The starting design is an antibody Fv that sits mainly against a helical face of a cytoplasmic dynein light chain 1-like protein from Gordionus sp. m RMFG-2023.

Target sequence: MKNFWRFFPQGKSKTESREVNLVAADMSDVMQRDAVHFAERAISEHELEKDIAMAIKKRMDVRHNPTWQCVVGKNFGSSISYTAMNFMYFYVGNDAILLFKS

Starting design: VH: QVQLVQSGAEVKKPGASVKVSCKASGYTFSRSDISWVRQAPGQGIEWMGWILPTFGLTNYAQKVQGRVTMTTDRSTSTAYMDLRSLRSDDTAVYYCAREYAEFDPSGGSSYSLDVWGQGTTVTVSS VL: DVVMTQSPLSLPVTLGQPASISCRSSQSSPDEFLSHRLNWFQQRPGQSPRRLIYKASIRSSGVPDRFSGSGSGTDFTLKISRVEAEDVGFYYCMQTAQLPYTFGGGTKVEIK

A model of the two together, with the target as the first chain:
Amino acid sequence: MKNFWRFFPQGKSKTESREVNLVAADMSDVMQRDAVHFAERAISEHELEKDIAMAIKKRMDVRHNPTWQCVVGKNFGSSISYTAMNFMYFYVGNDAILLFKS
Amino acid sequence: QVQLVQSGAEVKKPGASVKVSCKASGYTFSRSDISWVRQAPGQGIEWMGWILPTFGLTNYAQKVQGRVTMTTDRSTSTAYMDLRSLRSDDTAVYYCAREYAEFDPSGGSSYSLDVWGQGTTVTVSS
Amino acid sequence: DVVMTQSPLSLPVTLGQPASISCRSSQSSPDEFLSHRLNWFQQRPGQSPRRLIYKASIRSSGVPDRFSGSGSGTDFTLKISRVEAEDVGFYYCMQTAQLPYTFGGGTKVEIK
Repeated sequence: MKNFWRFFPQGKSKTESREVNLVAADMSDVMQRDAVHFAERAISEHELEKDIAMAIKKRMDVRHNPTWQCVVGKNFGSSISYTAMNFMYFYVGNDAILLFKS
Repeated sequence: QVQLVQSGAEVKKPGASVKVSCKASGYTFSRSDISWVRQAPGQGIEWMGWILPTFGLTNYAQKVQGRVTMTTDRSTSTAYMDLRSLRSDDTAVYYCAREYAEFDPSGGSSYSLDVWGQGTTVTVSS
Repeated sequence: DVVMTQSPLSLPVTLGQPASISCRSSQSSPDEFLSHRLNWFQQRPGQSPRRLIYKASIRSSGVPDRFSGSGSGTDFTLKISRVEAEDVGFYYCMQTAQLPYTFGGGTKVEIK
């Protein structure tokens, strides 16, 4: 079953620390927990947003079955469709992370 | 040095509630999770649930689902476990433990309870 | 729930002799290697548990090298090469491969 990420106002809080802020999720608590920790680790290990996104996607594919898509950036709009129960949009510090299965 | 310090012992009657605190120090509180476990007298150890300090995501063991609430206060680096409708079989030592994630070469996560609090004895008796 | 079965339940050991504790899982984790999520804890009399071993075989910082863990699949072992007086207490295995986390029933190590 496919669901759609709707255009919420793209609210993001700028923080001076690398705190995690959830914007939206359609995802189990186990997957959300993993996504957060994968993202925190990827950001600690990589400087480039593309490398961060790749690291998150790869770990999600292994742990929670392929095929995940991941976008990392500071300021972007998005319009996507996703498989139900496989969507999360959150921040680690100023890094916005869009994570889903299409 | 990573340290978890819990609140003191409690004596309660059946039907009451108890709230145990767990103050963390020596690490960035929001970067690790907190699990709660308990150990009844002369018994093994039973996992109760975990909480992410970041946005309060929780998972509770089925046996305590509906009676337990876990929360955190990031400003004080403190986790709380509130157990309601106490019964005599809730008599136990309650522990908080830091849940630290290691990452496998395969890309998955491996959670473990690497640092434990000193324990909080809760006695429920009529 | 994954059941973790420890044996023996009681293990009297002569000082300086080896000790071995078995932990068996009722099933493999369906979505990950159990050996990467198998832990051993020591609980000395009157104390909180402390982690000895994680990922089945890796010693935690500050744990003496007389402690070692091994195993794969559903069968795991904690060994103490030469038991010392301070090793008295209970030992527990625990899995974090799936929720709920489950502990073995414990093994009491004591000096005979």

All structures and effects on binding described here are computed, not measured. Binder residues carry H: or L: for the heavy or light chain and are numbered sequentially along each; unprefixed residues belong to the target.

The interface centres on target Arg33, which forms salt bridges with H:Asp33 and H:Glu99, hydrogen-bonds to L:Tyr101, and rests against H:Trp50, H:Leu52 and H:Tyr111. CDR-H2 also covers Val20, Leu22 and Asp29, while CDR-H3 reaches across Asp34, His37, Phe38 and Arg41. Each trial modifies the best design so far, called the parent.

## Trial 1: H:Thr54 and H:Phe55

What follows from serine in place of H:Thr54 and isoleucine in place of H:Phe55?

The pair is predicted to be beneficial and is carried forward. Serine keeps threonine's contact with Val20, while isoleucine stays against Val20 and Leu22 but gives up Val36. An aliphatic side chain may suit this greasy strand, though no added contact explains the gain and neither replacement is tested alone.

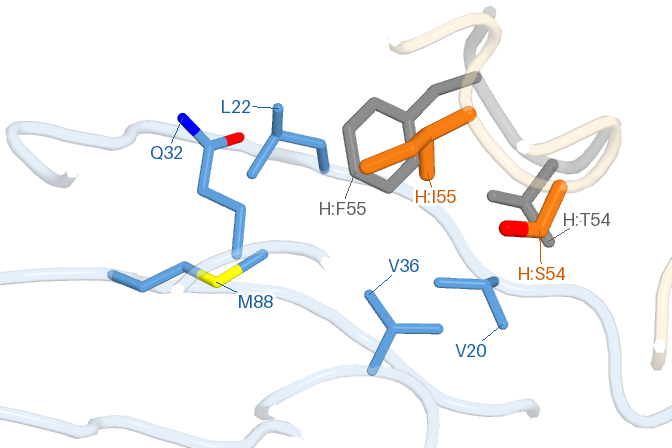
Serine in place of H:Thr54 and isoleucine in place of H:Phe55 near Val20, Leu22 and Val36, with old side chains gray, new ones orange and target residues blue. These views use one predicted model apiece and draw its polar contacts as dashes; some don't hold up in repeat predictions, and the text doesn't count them.

## Trial 2: H:Asp33 and H:Ser54

How does the design fare with serine in place of H:Asp33 and lysine in place of H:Ser54?

Together they are expected to reduce affinity greatly. Serine hydrogen-bonds to Arg33 but lacks aspartate's salt bridge to it and hydrogen bond to His37. Lysine keeps Val20, adding a salt bridge to Glu40 and hydrogen bonds to Ser17 and the Arg18 backbone. These gains apparently cannot offset the losses, which include packing elsewhere on Leu22, Arg33 and Arg59.

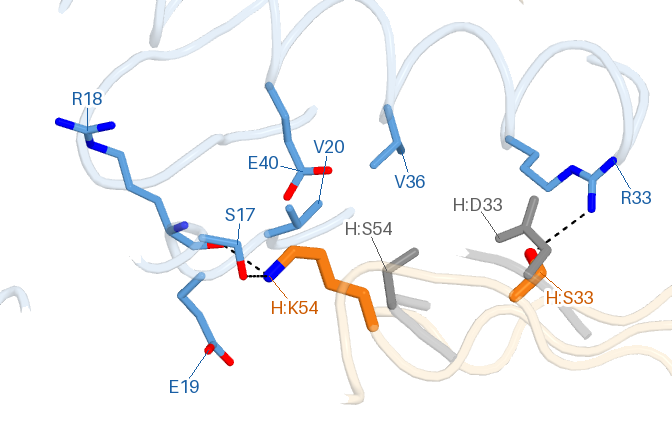
Serine in place of H:Asp33 and lysine in place of H:Ser54, with Ser17, Val20, Arg33 and Glu40.

## Trial 3: H:Asp33

What does proline in place of H:Asp33 do?

It is predicted to be strongly deleterious. Proline rests against Arg33 but offers neither the salt bridge nor the hydrogen bond to His37. The pose shifts, and CDR-H3 trades contacts at Phe38, Arg41 and Arg59 for others at Asp34 and Arg63. Aspartate's polar bonds probably help position the binder, although proline may also strain the backbone.

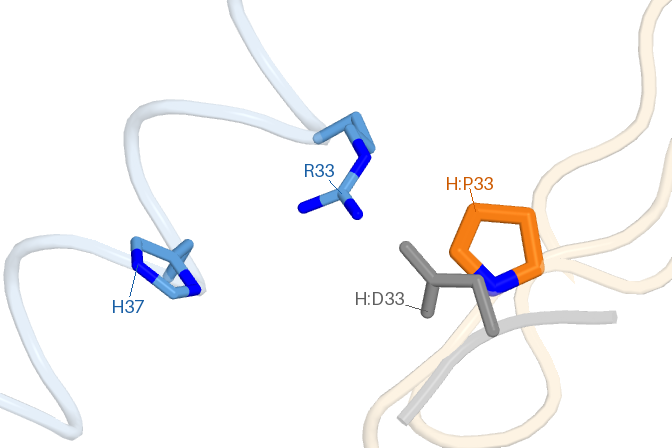
Proline in place of H:Asp33, beside Arg33 and His37.

## Trial 4: H:Leu57

What is the effect of methionine in place of H:Leu57?

A large drop in affinity is expected. Methionine retains leucine's contacts with Asp29 and Gln32 and adds Arg33, so the contacts do not explain the result. Branched leucine may simply fit better than a longer, more flexible chain.

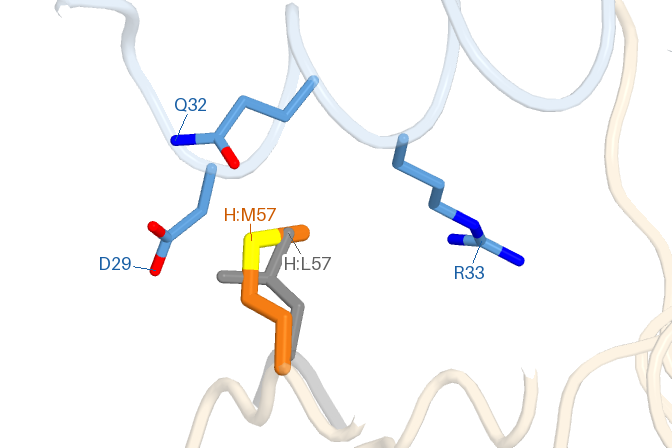
Methionine in place of H:Leu57, with Asp29, Gln32 and Arg33.

## Trial 5: H:Ser106

How does glutamate in place of H:Ser106 compare with the parent?

It is predicted to be neutral and is not kept. Either side chain only grazes Val62, and the new charge finds no partner. Elsewhere, L:Leu99 settles against Val30 without evident benefit.

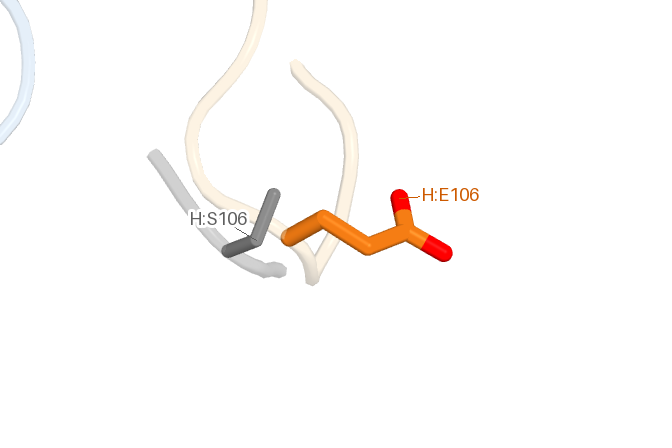
Glutamate in place of H:Ser106, with no target residue near enough to draw.

## Trial 6: H:Tyr111 and L:Leu99

What happens with leucine in place of H:Tyr111 and isoleucine in place of L:Leu99?

The combination is predicted to be highly deleterious. In the parent, tyrosine lies against Arg33 and His37 and hydrogen-bonds to Asp34, while L:Leu99 just brushes Val30. The variant cannot be placed reliably on the target, so its contacts are unknown. Losing the tyrosine is a plausible cause, but the effects cannot be separated.

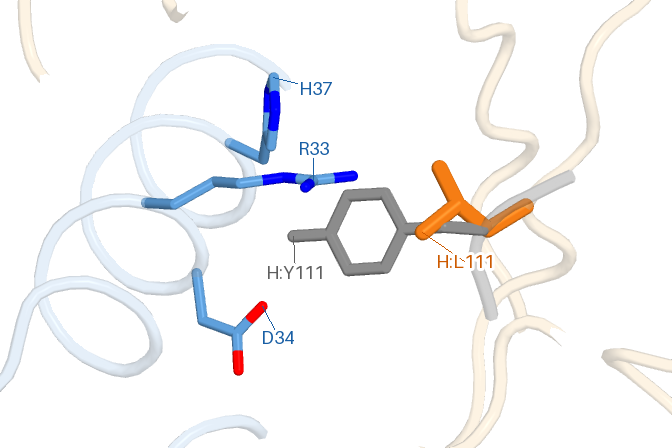
Leucine in place of H:Tyr111, with Arg33, Asp34 and His37.

## Trial 7: H:Phe103 and H:Tyr111

What comes of leucine in place of H:Phe103 and phenylalanine in place of H:Tyr111?

They are expected to reduce affinity sharply. Leucine keeps Arg41 and Arg59 but loses Phe38, which also parts from H:Ser109. The new phenylalanine still meets Arg33 and His37 but has no hydroxyl for Asp34. Either the missing hydrogen bond or the lost hydrophobic packing could be responsible.

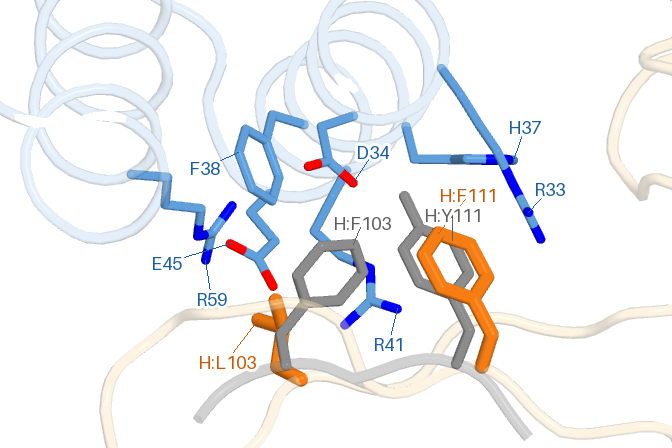
Leucine in place of H:Phe103 and phenylalanine in place of H:Tyr111, with Asp34, His37, Phe38 and Arg41.

## Trial 8: H:Tyr111

How does glutamine in place of H:Tyr111 perform?

The prediction is strongly deleterious. Glutamine scarcely reaches Arg33 and loses both His37 and the hydrogen bond to Asp34. Other CDR-H3 contacts with Phe38 and Arg59 disappear, although H:Leu52 gains Val36. Polarity alone seems unable to replace a ring that both packs and positions a hydroxyl.

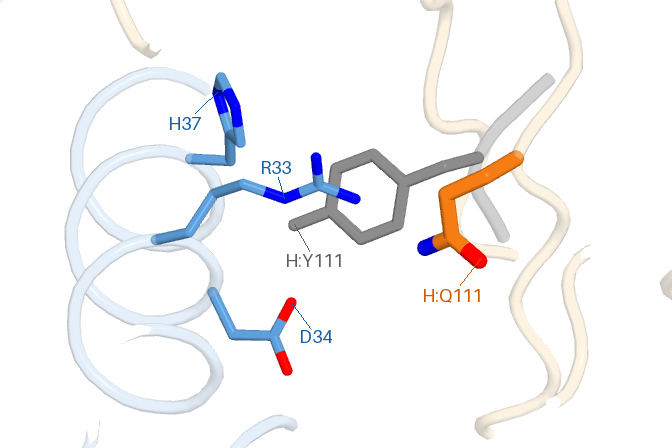
Glutamine in place of H:Tyr111, with Arg33, Asp34 and His37.

## Trial 9: H:Leu57 and H:Ser109

What results from phenylalanine in place of H:Leu57 and glutamate in place of H:Ser109?

Predicted affinity falls steeply. Phenylalanine touches Asp29 and Gln32 as leucine does, and glutamate keeps serine's contact with Phe38 while adding salt bridges to Arg41 and Arg59. The contacts leave the loss unexplained, a reminder that extra salt bridges do not guarantee a better design.

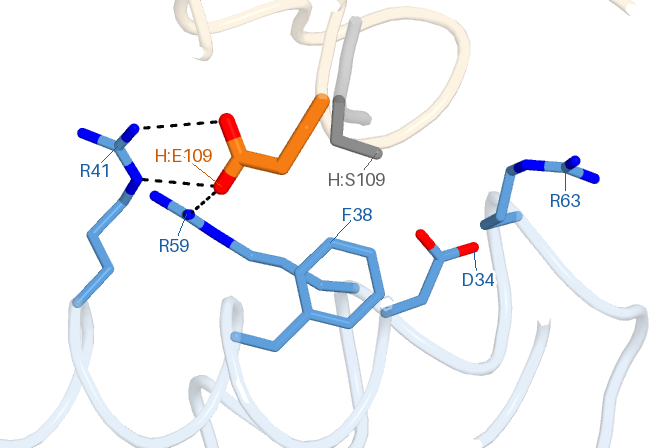
Glutamate in place of H:Ser109, with Phe38, Arg41 and Arg59.

## Trial 10: H:Phe103 and H:Pro105

How does the design respond to isoleucine in place of H:Phe103 and aspartate in place of H:Pro105?

The pair is expected to enhance affinity, and both join the parent. Isoleucine keeps Phe38, Arg41 and Arg59, adds His37, and hydrogen-bonds through its backbone to Arg41. H:Ala101 also meets His37. Proline has no lasting target contact, whereas aspartate lies near the similarly charged Glu45. A closer fit against the helix may outweigh that repulsion, but neither replacement can be credited alone.

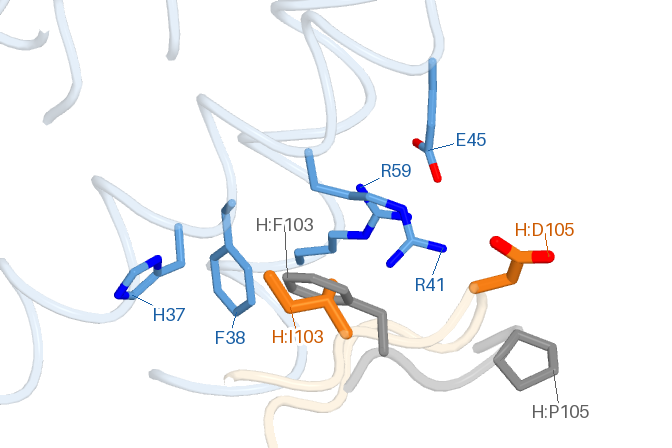
Isoleucine in place of H:Phe103 and aspartate in place of H:Pro105, with His37, Phe38, Arg41, Glu45 and Arg59.

## Trial 11: H:Asp33 and H:Ile103

What do leucine in place of H:Asp33 and phenylalanine in place of H:Ile103 bring?

They are predicted to be severely deleterious. Leucine touches Arg33 and His37 but cannot make aspartate's polar bonds to them. Phenylalanine retains His37 and Phe38 while losing Arg59 and Arg41, backbone hydrogen bond included. Both replacements remove interactions, so both may contribute.

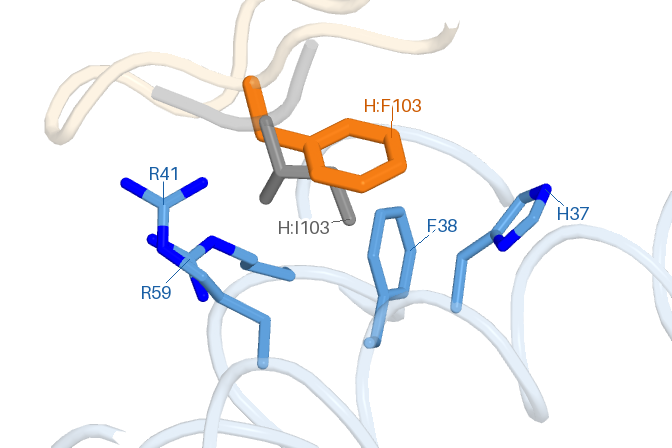
Phenylalanine in place of H:Ile103, with His37, Phe38, Arg41 and Arg59.

## Trial 12: L:Leu99

What is the outcome of phenylalanine in place of L:Leu99?

It is expected to reduce affinity. The ring presses against Val30, which leucine only skims, and H:Leu52 gains Val36, but H:Glu99 loses its packing against Arg33. The added bulk may disturb the arrangement around that arginine.

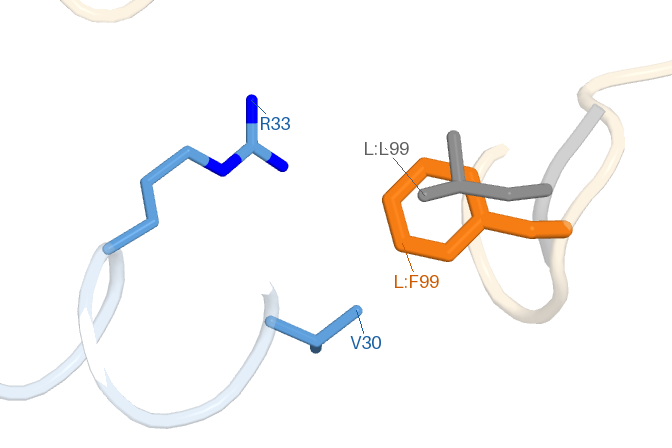
Phenylalanine in place of L:Leu99, near Val30 and Arg33.

## Trial 13: H:Ser106

How does glycine in place of H:Ser106 fare?

The predicted effect is neutral, so serine stays. Contact with Val62 remains marginal, and L:Arg37 no longer lies close to the like charge of Arg63. As with glutamate, the result suggests that this side chain contributes little.

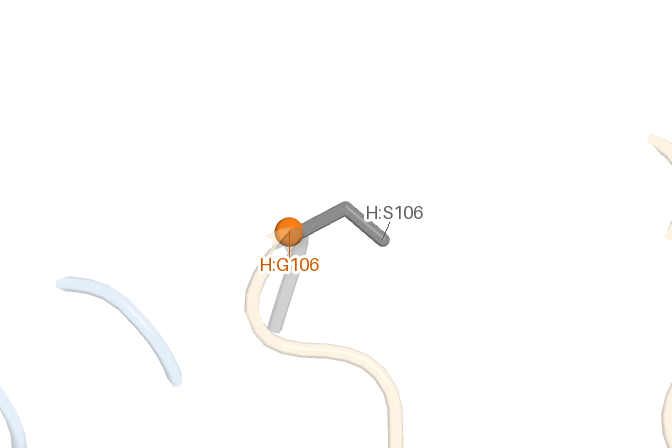
Glycine in place of H:Ser106, with no target residue within drawing range.

## Trial 14: H:Leu57

What does phenylalanine in place of H:Leu57 do by itself?

It is predicted to be strongly deleterious. Contacts with Asp29 and Gln32 persist, but H:Trp50 loses Asp29 and H:Ile55 loses Leu22, suggesting that the ring crowds its neighbours. This replacement could also account for trial 9, although the parent there differs.

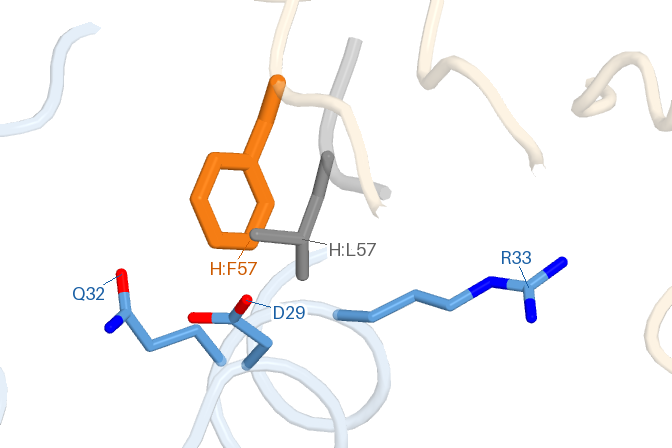
Phenylalanine in place of H:Leu57, with Asp29, Gln32 and Arg33.

## Trial 15: H:Gly107

What follows from isoleucine in place of H:Gly107?

It is expected to enhance affinity and is kept. Glycine lightly brushes Phe38, Arg59, Val62 and Arg63, and isoleucine only the latter two. Elsewhere, L:Arg37 now rests on Arg63, the L:Ala97 backbone hydrogen-bonds to it, and L:Leu99 meets Val30. H:Asp105 is no longer near Glu45, while H:Glu99 and H:Ala101 lose some packing. The benefit therefore looks indirect, perhaps arising from a stiffer or reshaped loop.

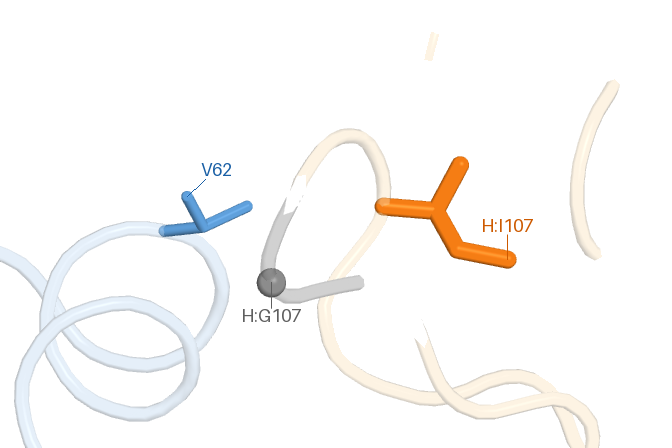
Isoleucine in place of H:Gly107 near Val62, with the old binder laid onto the new pose.

## The resulting design

The best design comes from trial 15 and is predicted to bind far better than the start. It carries H:Ser54, H:Ile55, H:Ile103, H:Asp105 and H:Ile107, with H:Asp105 forming a salt bridge to Arg59.

Final design: VH: QVQLVQSGAEVKKPGASVKVSCKASGYTFSRSDISWVRQAPGQGIEWMGWILPSIGLTNYAQKVQGRVTMTTDRSTSTAYMDLRSLRSDDTAVYYCAREYAEIDDSIGSSYSLDVWGQGTTVTVSS VL: DVVMTQSPLSLPVTLGQPASISCRSSQSSPDEFLSHRLNWFQQRPGQSPRRLIYKASIRSSGVPDRFSGSGSGTDFTLKISRVEAEDVGFYYCMQTAQLPYTFGGGTKVEIK

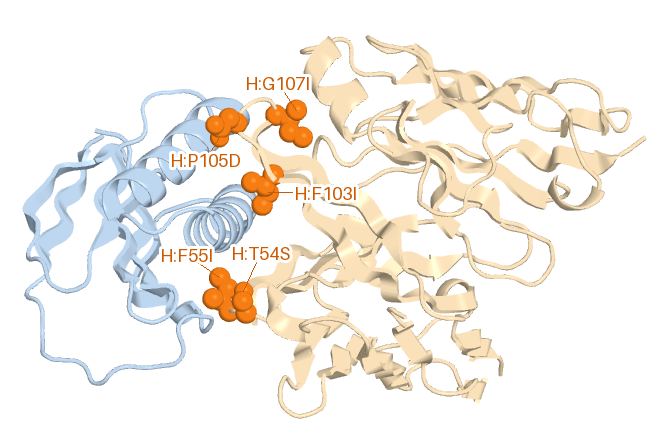
The whole final complex, with the target pale blue, the binder pale orange and side chains that differ from the start as orange spheres.

## What this target wants

The predictions favor a precise polar fit around Arg33, Asp34 and His37. H:Asp33 supplies a carboxylate and H:Tyr111 a ring with a hydroxyl, and every design that replaces either fares far worse. H:Trp50, H:Glu99 and L:Tyr101 also surround Arg33 but are untested.

Beside this core, they favor branched aliphatic side chains: H:Leu57 against Asp29 and Gln32, H:Ile55 paired with small H:Ser54 at Val20, and H:Ile103 along the helix, paired with acidic H:Asp105. H:Ile107 helps despite little direct contact, while H:Ser106 can give way to glutamate or glycine.

They disfavor methionine or phenylalanine in place of H:Leu57, phenylalanine in place of L:Leu99, and new peripheral contacts gained at the expense of the polar bonds around Arg33.